Substitutions in a minibinder against Mu-like prophage protein gp36

Target, Mu-like prophage protein gp36 from Alphaproteobacteria (possibly a single domain): MDYATLDDLIERAGQDEILMVADRDGDGVADPDVVAKAIADAASAIDGYLAVRYRLPLAVVPSQVNGWAVSIARYHLHRDGAPDHVVRDWKAANADLEKVSSGRIRLPLPSGDDPASSKSGDVGITGPEPAFSKDRLEGWL

Starting design, an 85-residue minibinder: SNMSFEDWLEILRRYQNAFGWNFAREDIEEMLRVVMEPPSEEFERRLDEVVEKVLKKYGMEHKFRLLRKLLRWFKREYLRYKASQ

Co-folded model of the target and the binder:
């Protein structure tokens, strides 16, 4: 599942930045495939942390998870090097997600989504196959 | 591999999720059918017509350029796929 949208990115970073990093053909419109890939890559990274202690997909997206996804997707959009504040936010998001995976942060979810397993039940879960792991058209399934 | 109409529809649905859009299945199908038409001089007009129709239904006319750009990209990728068959 995705944890953020293009509008979330624009609200955080502003339209000018999003166009600068995502309008690769210069027509004044963000490239849909560039944006969607950054959002999907952020979701894949977040799933890897959450799957340690949570059943996926989540029933709801907590605001913290949305904020982390925006920070990570924003970082991915800056392919030629991100500004210091974007890198800082990306590092902070990964640090918080690591705390979620270790249980030091508990997501505010409905009771049915709480980790039901002991520490031993969490260990075998690896990062999920990203929904966008294949090229957009070639071998998607 | 062979991609079905349903496979292409699911790809387009995933893009609408990334943009926070909630088009009904029939609207996604209508747009996809225009994308899948053989190349013609009428394609740009038919694309503009379906994009305007769908966005008006949802009160999202300000998204015209973005949705059109997405569907043009889908058209190019669909034609590349067909050429590889």
């Amino acid at each position: 599942m995705d944890y953020a949208t293009l509008d979330d990115l624009i609200e955080r970073a502003g339209q000018d930045e999003i166009l600068m990093v995502a309008d690769r053909d210069g027509d004044g419109v963000a490239d849909p495939d560039v944006v969607a890939k950054a959002i999907a890559d952020a979701a894949s990274a977040i799933d890897g942390y959450l799957a340690v202690r949570y059943r996926l997909p989540l029933a709801v997206v907590p605001s913290q998870v949305n904020g982390w996804a925006v920070s990570i997707a924003r970082y991915h959009l800056h392919r030629d090097g991100a500004p210091d504040h974007v890198v800082r936010d990306w590092k902070a998001a990964n640090a918080d997600l690591e705390k979620v995976s270790s249980g030091r942060i508990r997501l505010p979810l409905p009771s049915g989504d709480d980790p039901a397993s002991s520490k031993s039940g969490d260990v075998g879960i690896t990062g999920p196959e990203p929904a966008f792991s294949k090229d957009r058209l070639e071998g998607w399934l | 591999s062979n991609m079905s109409f349903e496979d292409w529809l699911e790809i387009l649905r995933r893009y609408q999720n990334a943009f926070g859009w909630n088009f009904a299945r029939e609207d996604i199908e209508e747009m996809l059918r225009v994308v899948m038409e053989p190349p013609s001089e009428e394609f740009e007009r038919r694309l503009d017509e379906v994009v305007e129709k769908v966005l008006k239904k949802y009160g999202m006319e300000h998204k015209f350029r973005l949705l059109r750009k997405l569907l043009r990209w889908f058209k190019r990728e669909y034609l590349r796929y067909k050429a590889s068959q």

The site on the target combines a largely nonpolar helical patch (L6, P32, V35, A36) with an acidic loop (D23, D25, D27, D31). Binder helix 1 lies against the patch, while helix 4 faces the loop and target P32 and D33. Residues near the target's C terminus, including F132 and W140, flank the site. All structures and changes in binding described here are computational predictions that have not been checked by experiment.

1. The first mutant combines M3V, in the binder's N-terminal loop, with E77Y in helix 4, and is predicted to bind far worse than the start. V3 reaches target L137, whereas M3 has no stable partner, and position 77 moves from target L137 to W140. These contacts neither explain the loss nor show which substitution causes it. The start remains the working design.

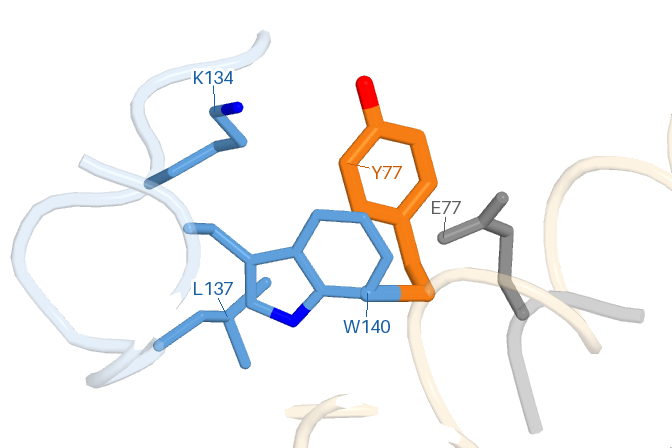
Binder E77Y with target K134, L137 and W140, showing the old side chain in gray, the new one in orange and target residues in blue. Only one of the repeated predictions is pictured each time, with dashes for its possible hydrogen bonds; the text counts only contacts that most of the models share.

2. With A18I in helix 1 and G20N in the following loop, the mutant outperforms the working design in silico. I18 keeps the alanine's backbone hydrogen bond to target L6 and its contact with A36, and extends to target D2 and I39. N20 rests against target T5, which the glycine only grazes. The binder also shifts, bringing its L66 against target P32. The larger side chains probably cover the surface more fully, although their contributions cannot be separated. Both substitutions are carried forward.

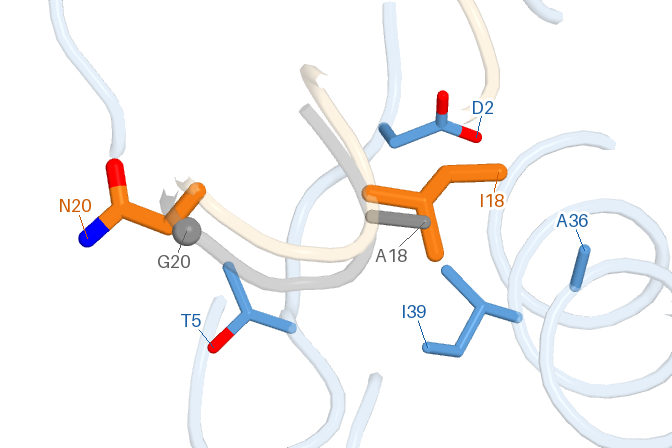
Binder A18I and G20N with target D2, T5, A36 and I39.

3. Pairing F19M in helix 1 with R65Y in helix 4 makes predicted binding much worse. M19 touches the same target residues as F19 (L6, P32 and V35), though a flexible chain may fill the space less well than a ring. R65 lies against target V29 and donates a hydrogen bond to the D27 backbone, whereas Y65 merely brushes V29. Either change could be responsible, and neither is kept.

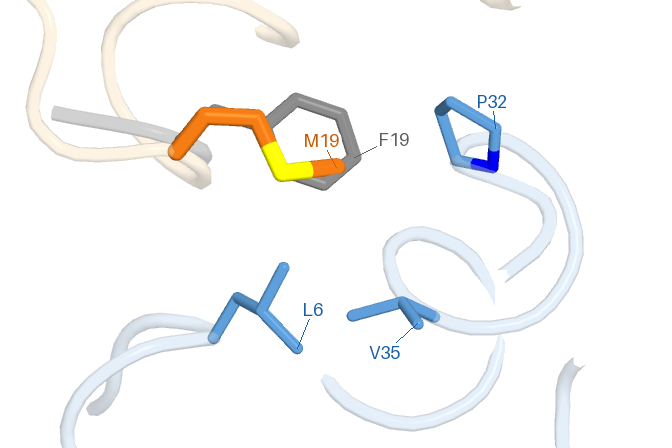
Binder F19M with target L6, P32 and V35.

4. E77W, in helix 4, underperforms the working design in silico. Neither the glutamate in this background nor the tryptophan holds a lasting contact with the target. The binder shifts position, but the contacts offer no direct explanation.

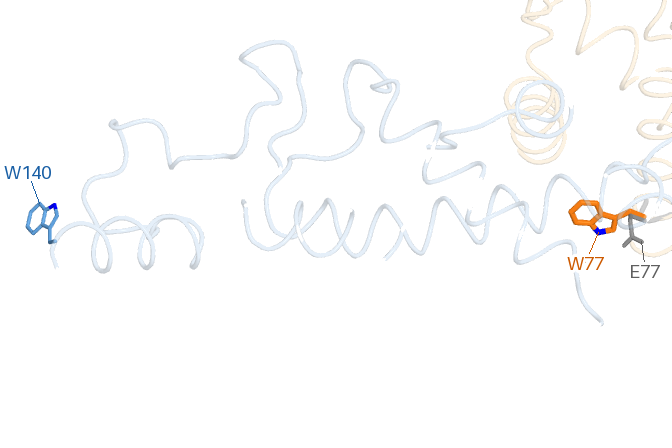
Binder E77W with target W140.

5. The helix 1 substitution I18K leaves predicted binding about the same. K18 retains the backbone hydrogen bond to target L6 and the packing against D2, A36 and I39, presumably through its aliphatic stem, and also reaches target A40. It forms a salt bridge with target D2 while binder R14 loses its own, so the exchange may bring no net gain. The working design keeps I18.

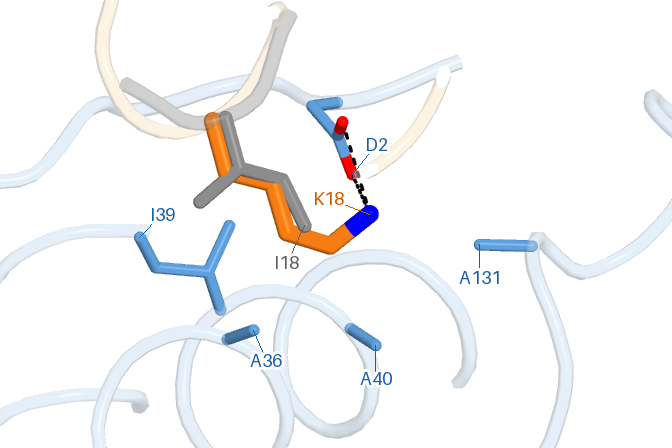
Binder I18K with target D2, A36, I39 and A40.

6. F19Y, also in helix 1, is predicted to bind far worse. F19 sits among target L6, P32 and V35, whereas the tyrosine mutant cannot be placed reliably on the target. A likely reason is that this nonpolar pocket lacks room or a hydrogen-bond partner for the added hydroxyl.

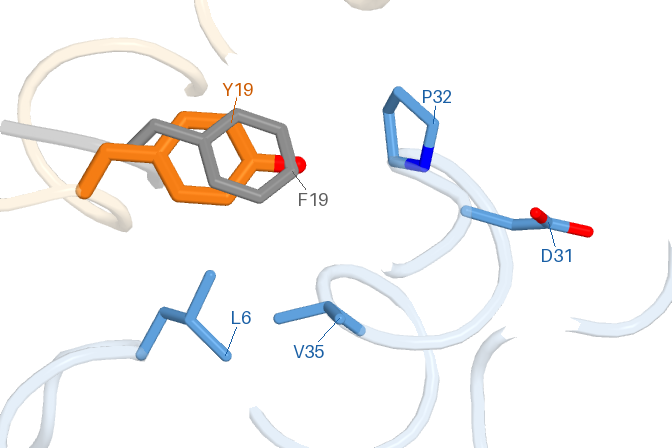
Binder F19Y with target L6, D31, P32 and V35.

7. A mutant carrying S1Y at the N terminus and Y81L in helix 4 underperforms in silico. Neither position engages the target consistently before or after substitution. The binder settles differently, and the contacts leave the loss unexplained.

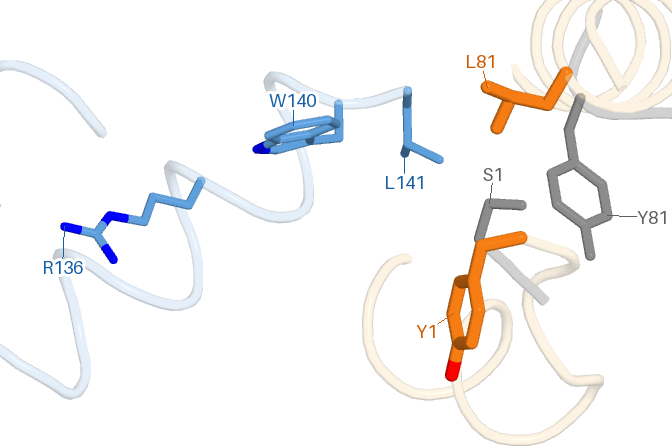
Binder Y81L and S1Y with target R136, W140 and L141.

8. Together, D7L in helix 1 and Y81I in helix 4 roughly match the working design in silico. Both positions acquire partners, with L7 meeting target F132 and R136 and I81 meeting target W140. Binder W73 also reaches target L141. However, binder F19 loses target V35, and binder K63 loses its salt bridge to target D7. Gains near the target's C terminus may be offset by these losses, and the pair is not adopted.

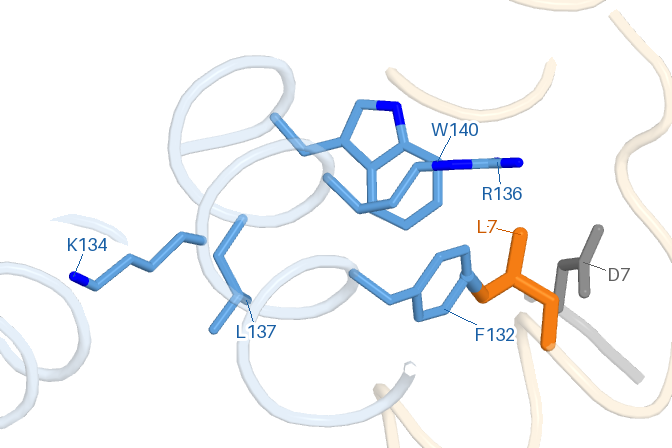
Binder D7L with target F132, R136 and W140.

9. Predicted binding worsens with R14F in helix 1. The phenylalanine still touches target D2 but cannot reproduce the arginine's salt bridge, which suggests that charge matters beside this carboxylate. Packing also rearranges, as binder Y15 gains target P32, binder L66 loses it, and binder F19 loses target V35.

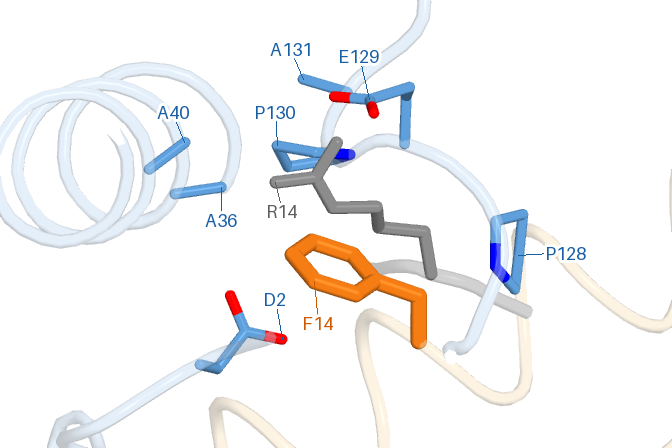
Binder R14F with target D2, A36, A40 and A131.

10. N20K, in the loop after helix 1, is predicted to bind worse than the working design. Lysine lies against target T5 as asparagine does, and binder M3 gains contact with target F132 and S133. The contacts do not account for the decline, although the added charge forms no salt bridge with nearby target D7.

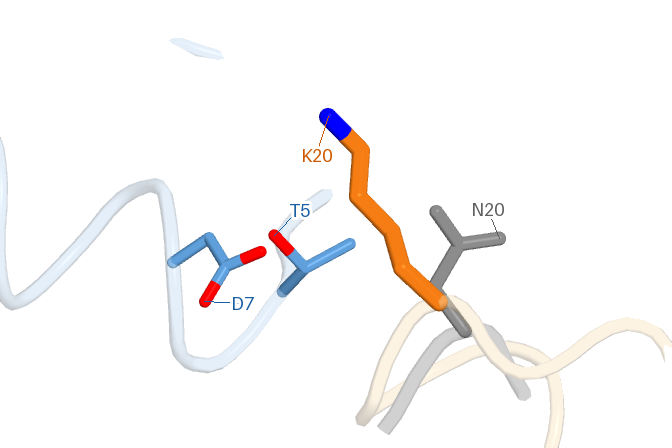
Binder N20K with target T5 and D7.

11. The helix 4 pair K69R and W73F underperforms by a wide margin in silico. In the working design, K69 forms salt bridges with target D23, D25, D27 and D31 and a hydrogen bond to the V29 backbone, while W73 rests on target D33. The mutant yields no dependable bound arrangement. Lysine's compact ammonium group may fit the acidic loop better than a broad, flat guanidinium, but this mutant alone cannot assign the loss.

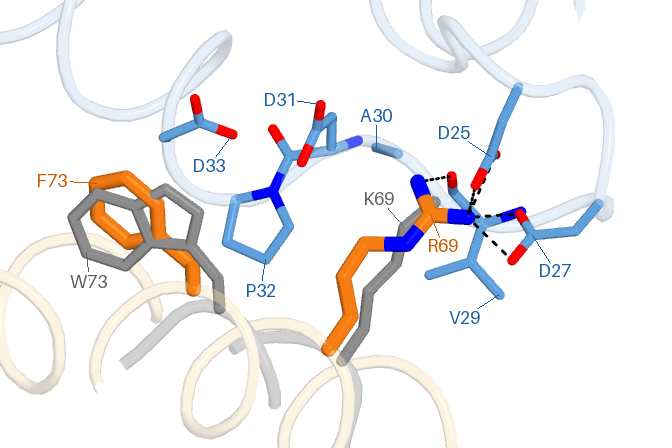
Binder K69R and W73F with target D25, D27, V29, D31 and D33.

12. Y15L, in helix 1, is predicted to bind better. Y15 contacts target A36, whereas L15 lies against target W140. Binder R14 gains a hydrogen bond to the W140 backbone, and binder L66 gives up target P32. The smaller, nonpolar leucine may let the target's C-terminal loop settle against helix 1. Y15L joins A18I and G20N in the working design.

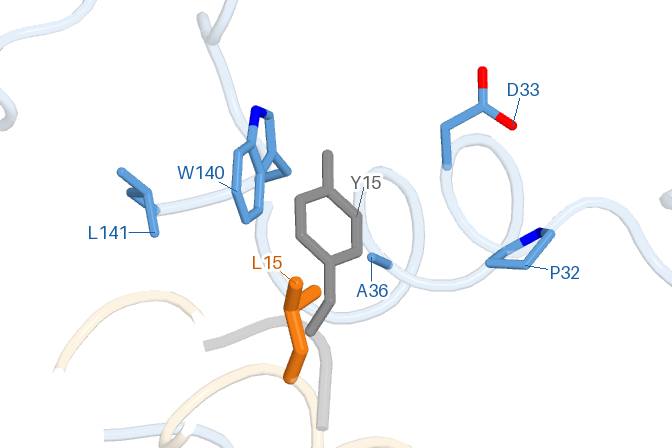
Binder Y15L with target A36, W140 and L141.

13. Combining D48A in helix 3 with W73Y in helix 4 gives worse predicted binding than the updated working design. Position 48 has no persistent target partner in either form, and Y73 touches target D33 as W73 does. The binder nevertheless moves, and its R14 loses both the salt bridge to target D2 and the hydrogen bond to W140. These indirect losses may underlie the result.

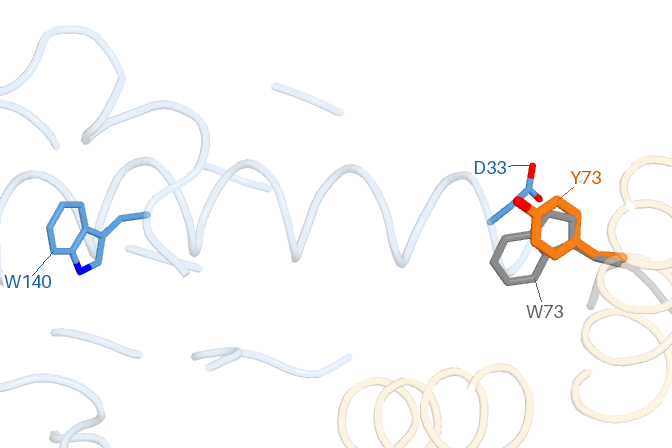
Binder W73Y with target D33 and W140.

14. On its own, W73Y underperforms in silico. Y73 keeps target D33 and adds W140, but the binder shifts, its R14 loses the hydrogen bond to target W140, and its F19 leaves target V35. The larger indole may therefore support an orientation that suits helix 1.

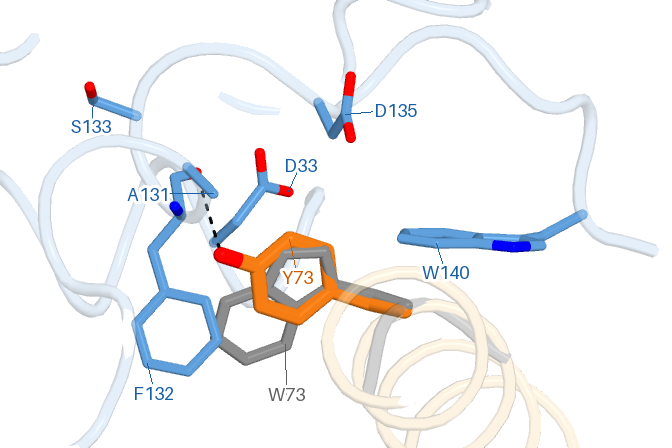
Binder W73Y with target D33, F132 and W140, with the previous binder superimposed on the new pose.

15. When K63R, in the loop before helix 4, accompanies W73Y, the mutant is predicted to bind worse. R63 preserves the salt bridge to target D7, and Y73 stays on target D33. Binder R14 and F19 lose the same contacts as with W73Y alone, so the tyrosine may suffice to explain the result, with no evident rescue by the arginine.

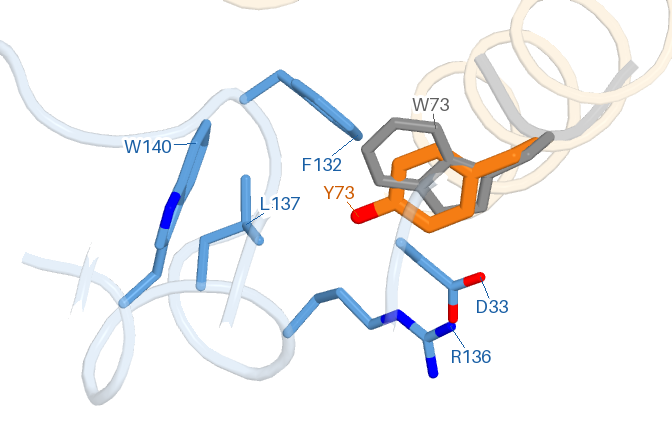
Binder W73Y with target D33, F132, L137 and W140.

16. W8V, in helix 1, underperforms severely in silico. W8 packs against target F132, which the much smaller valine fails to engage. The binder shifts, its R14 hydrogen bond and L15 packing with target W140 are lost, and its E77 no longer meets target F132. The tryptophan appears to support this whole side of the interface.

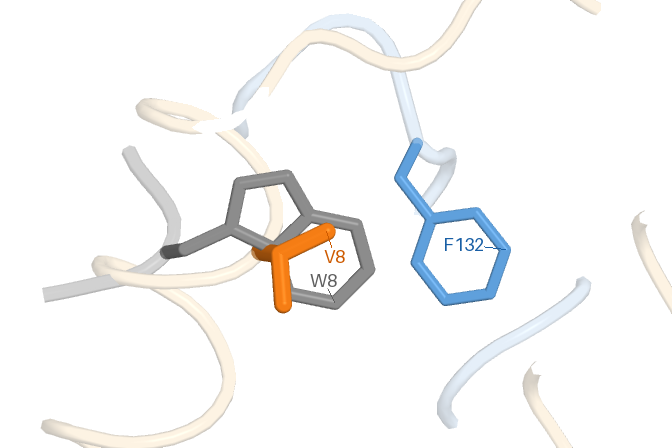
Binder W8V with target F132.

17. With M36E in helix 2 alongside W73Y, predicted binding is far worse. Y73 keeps target D33, and both it and binder L15 reach target F132 in a shifted complex. Binder R14 loses its hydrogen bond to target W140, and binder N20 and E77 lose target T5 and F132, respectively. The drop exceeds that of W73Y alone, implicating M36E. Because position 36 makes no regular target contact in either form, the new charge may act by disturbing the binder's own packing.

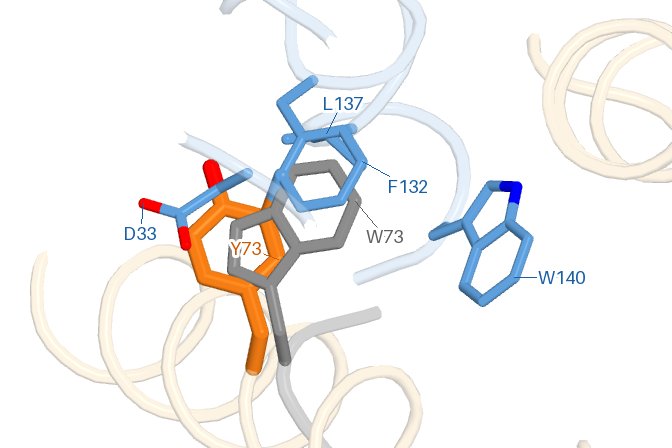
Binder W73Y with target D33, F132, L137 and W140.

18. The single substitution W73F in helix 4 is predicted to bind worse. F73 retains target D33 and, with binder L15, gains target F132. Binder R14 loses its polar links to target D2 and W140, and binder F19 loses target V35. Since phenylalanine and tyrosine both fall short, the missing indole is a likelier cause than the tyrosine hydroxyl. The loss is milder than in mutant 11, suggesting that K69R contributes there.

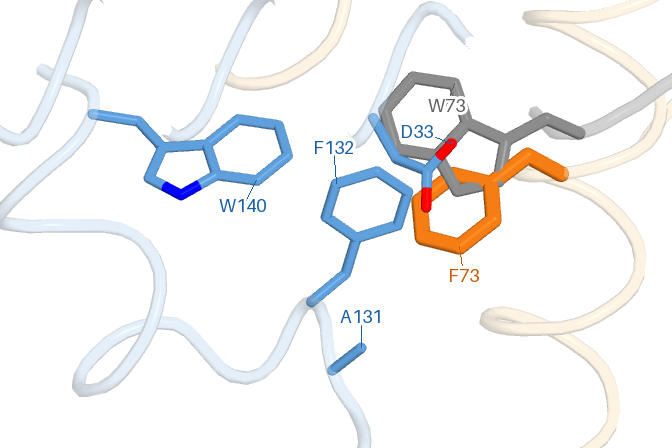
Binder W73F with target D33, A131, F132 and W140.

The best design overall is mutant 12, which carries Y15L, A18I and G20N. It is predicted to bind far better than the start, and its interface is modelled with confidence.

Final design: SNMSFEDWLEILRRLQNIFNWNFAREDIEEMLRVVMEPPSEEFERRLDEVVEKVLKKYGMEHKFRLLRKLLRWFKREYLRYKASQ

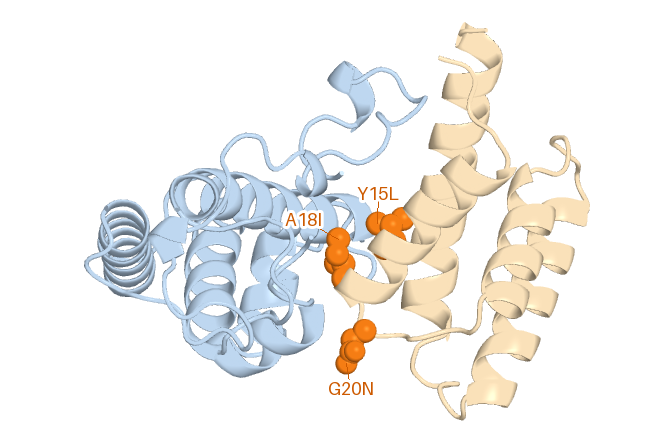
The whole final complex, with the target in pale blue, the binder in pale orange and the side chains that differ from the start as orange spheres.

Against this target, the predictions favor a closely fitted, mostly nonpolar face on binder helix 1. This means phenylalanine at 19 for target L6, P32 and V35, leucine at 15 for target W140, and tryptophan at 8 for target F132. Isoleucine at 18 and asparagine at 20 are favored as a pair, reaching target I39 and T5, and lysine serves about equally at 18. Around this face, the models place positive charges against target aspartates, with binder R14 at D2, K63 at D7 and K69 within the acidic loop, whose backbone also accepts a hydrogen bond from binder R65. Tryptophan is preferred at 73, beside target D33.

The predictions argue against a ring hydroxyl at 19, valine at 8, phenylalanine at 14, lysine at 20, smaller rings at 73 and tryptophan at 77, and less directly against arginine at 69 and glutamate at 36. Extra packing near the target's C terminus brings no predicted gain in mutants that also give up the established contacts of binder R14 or F19.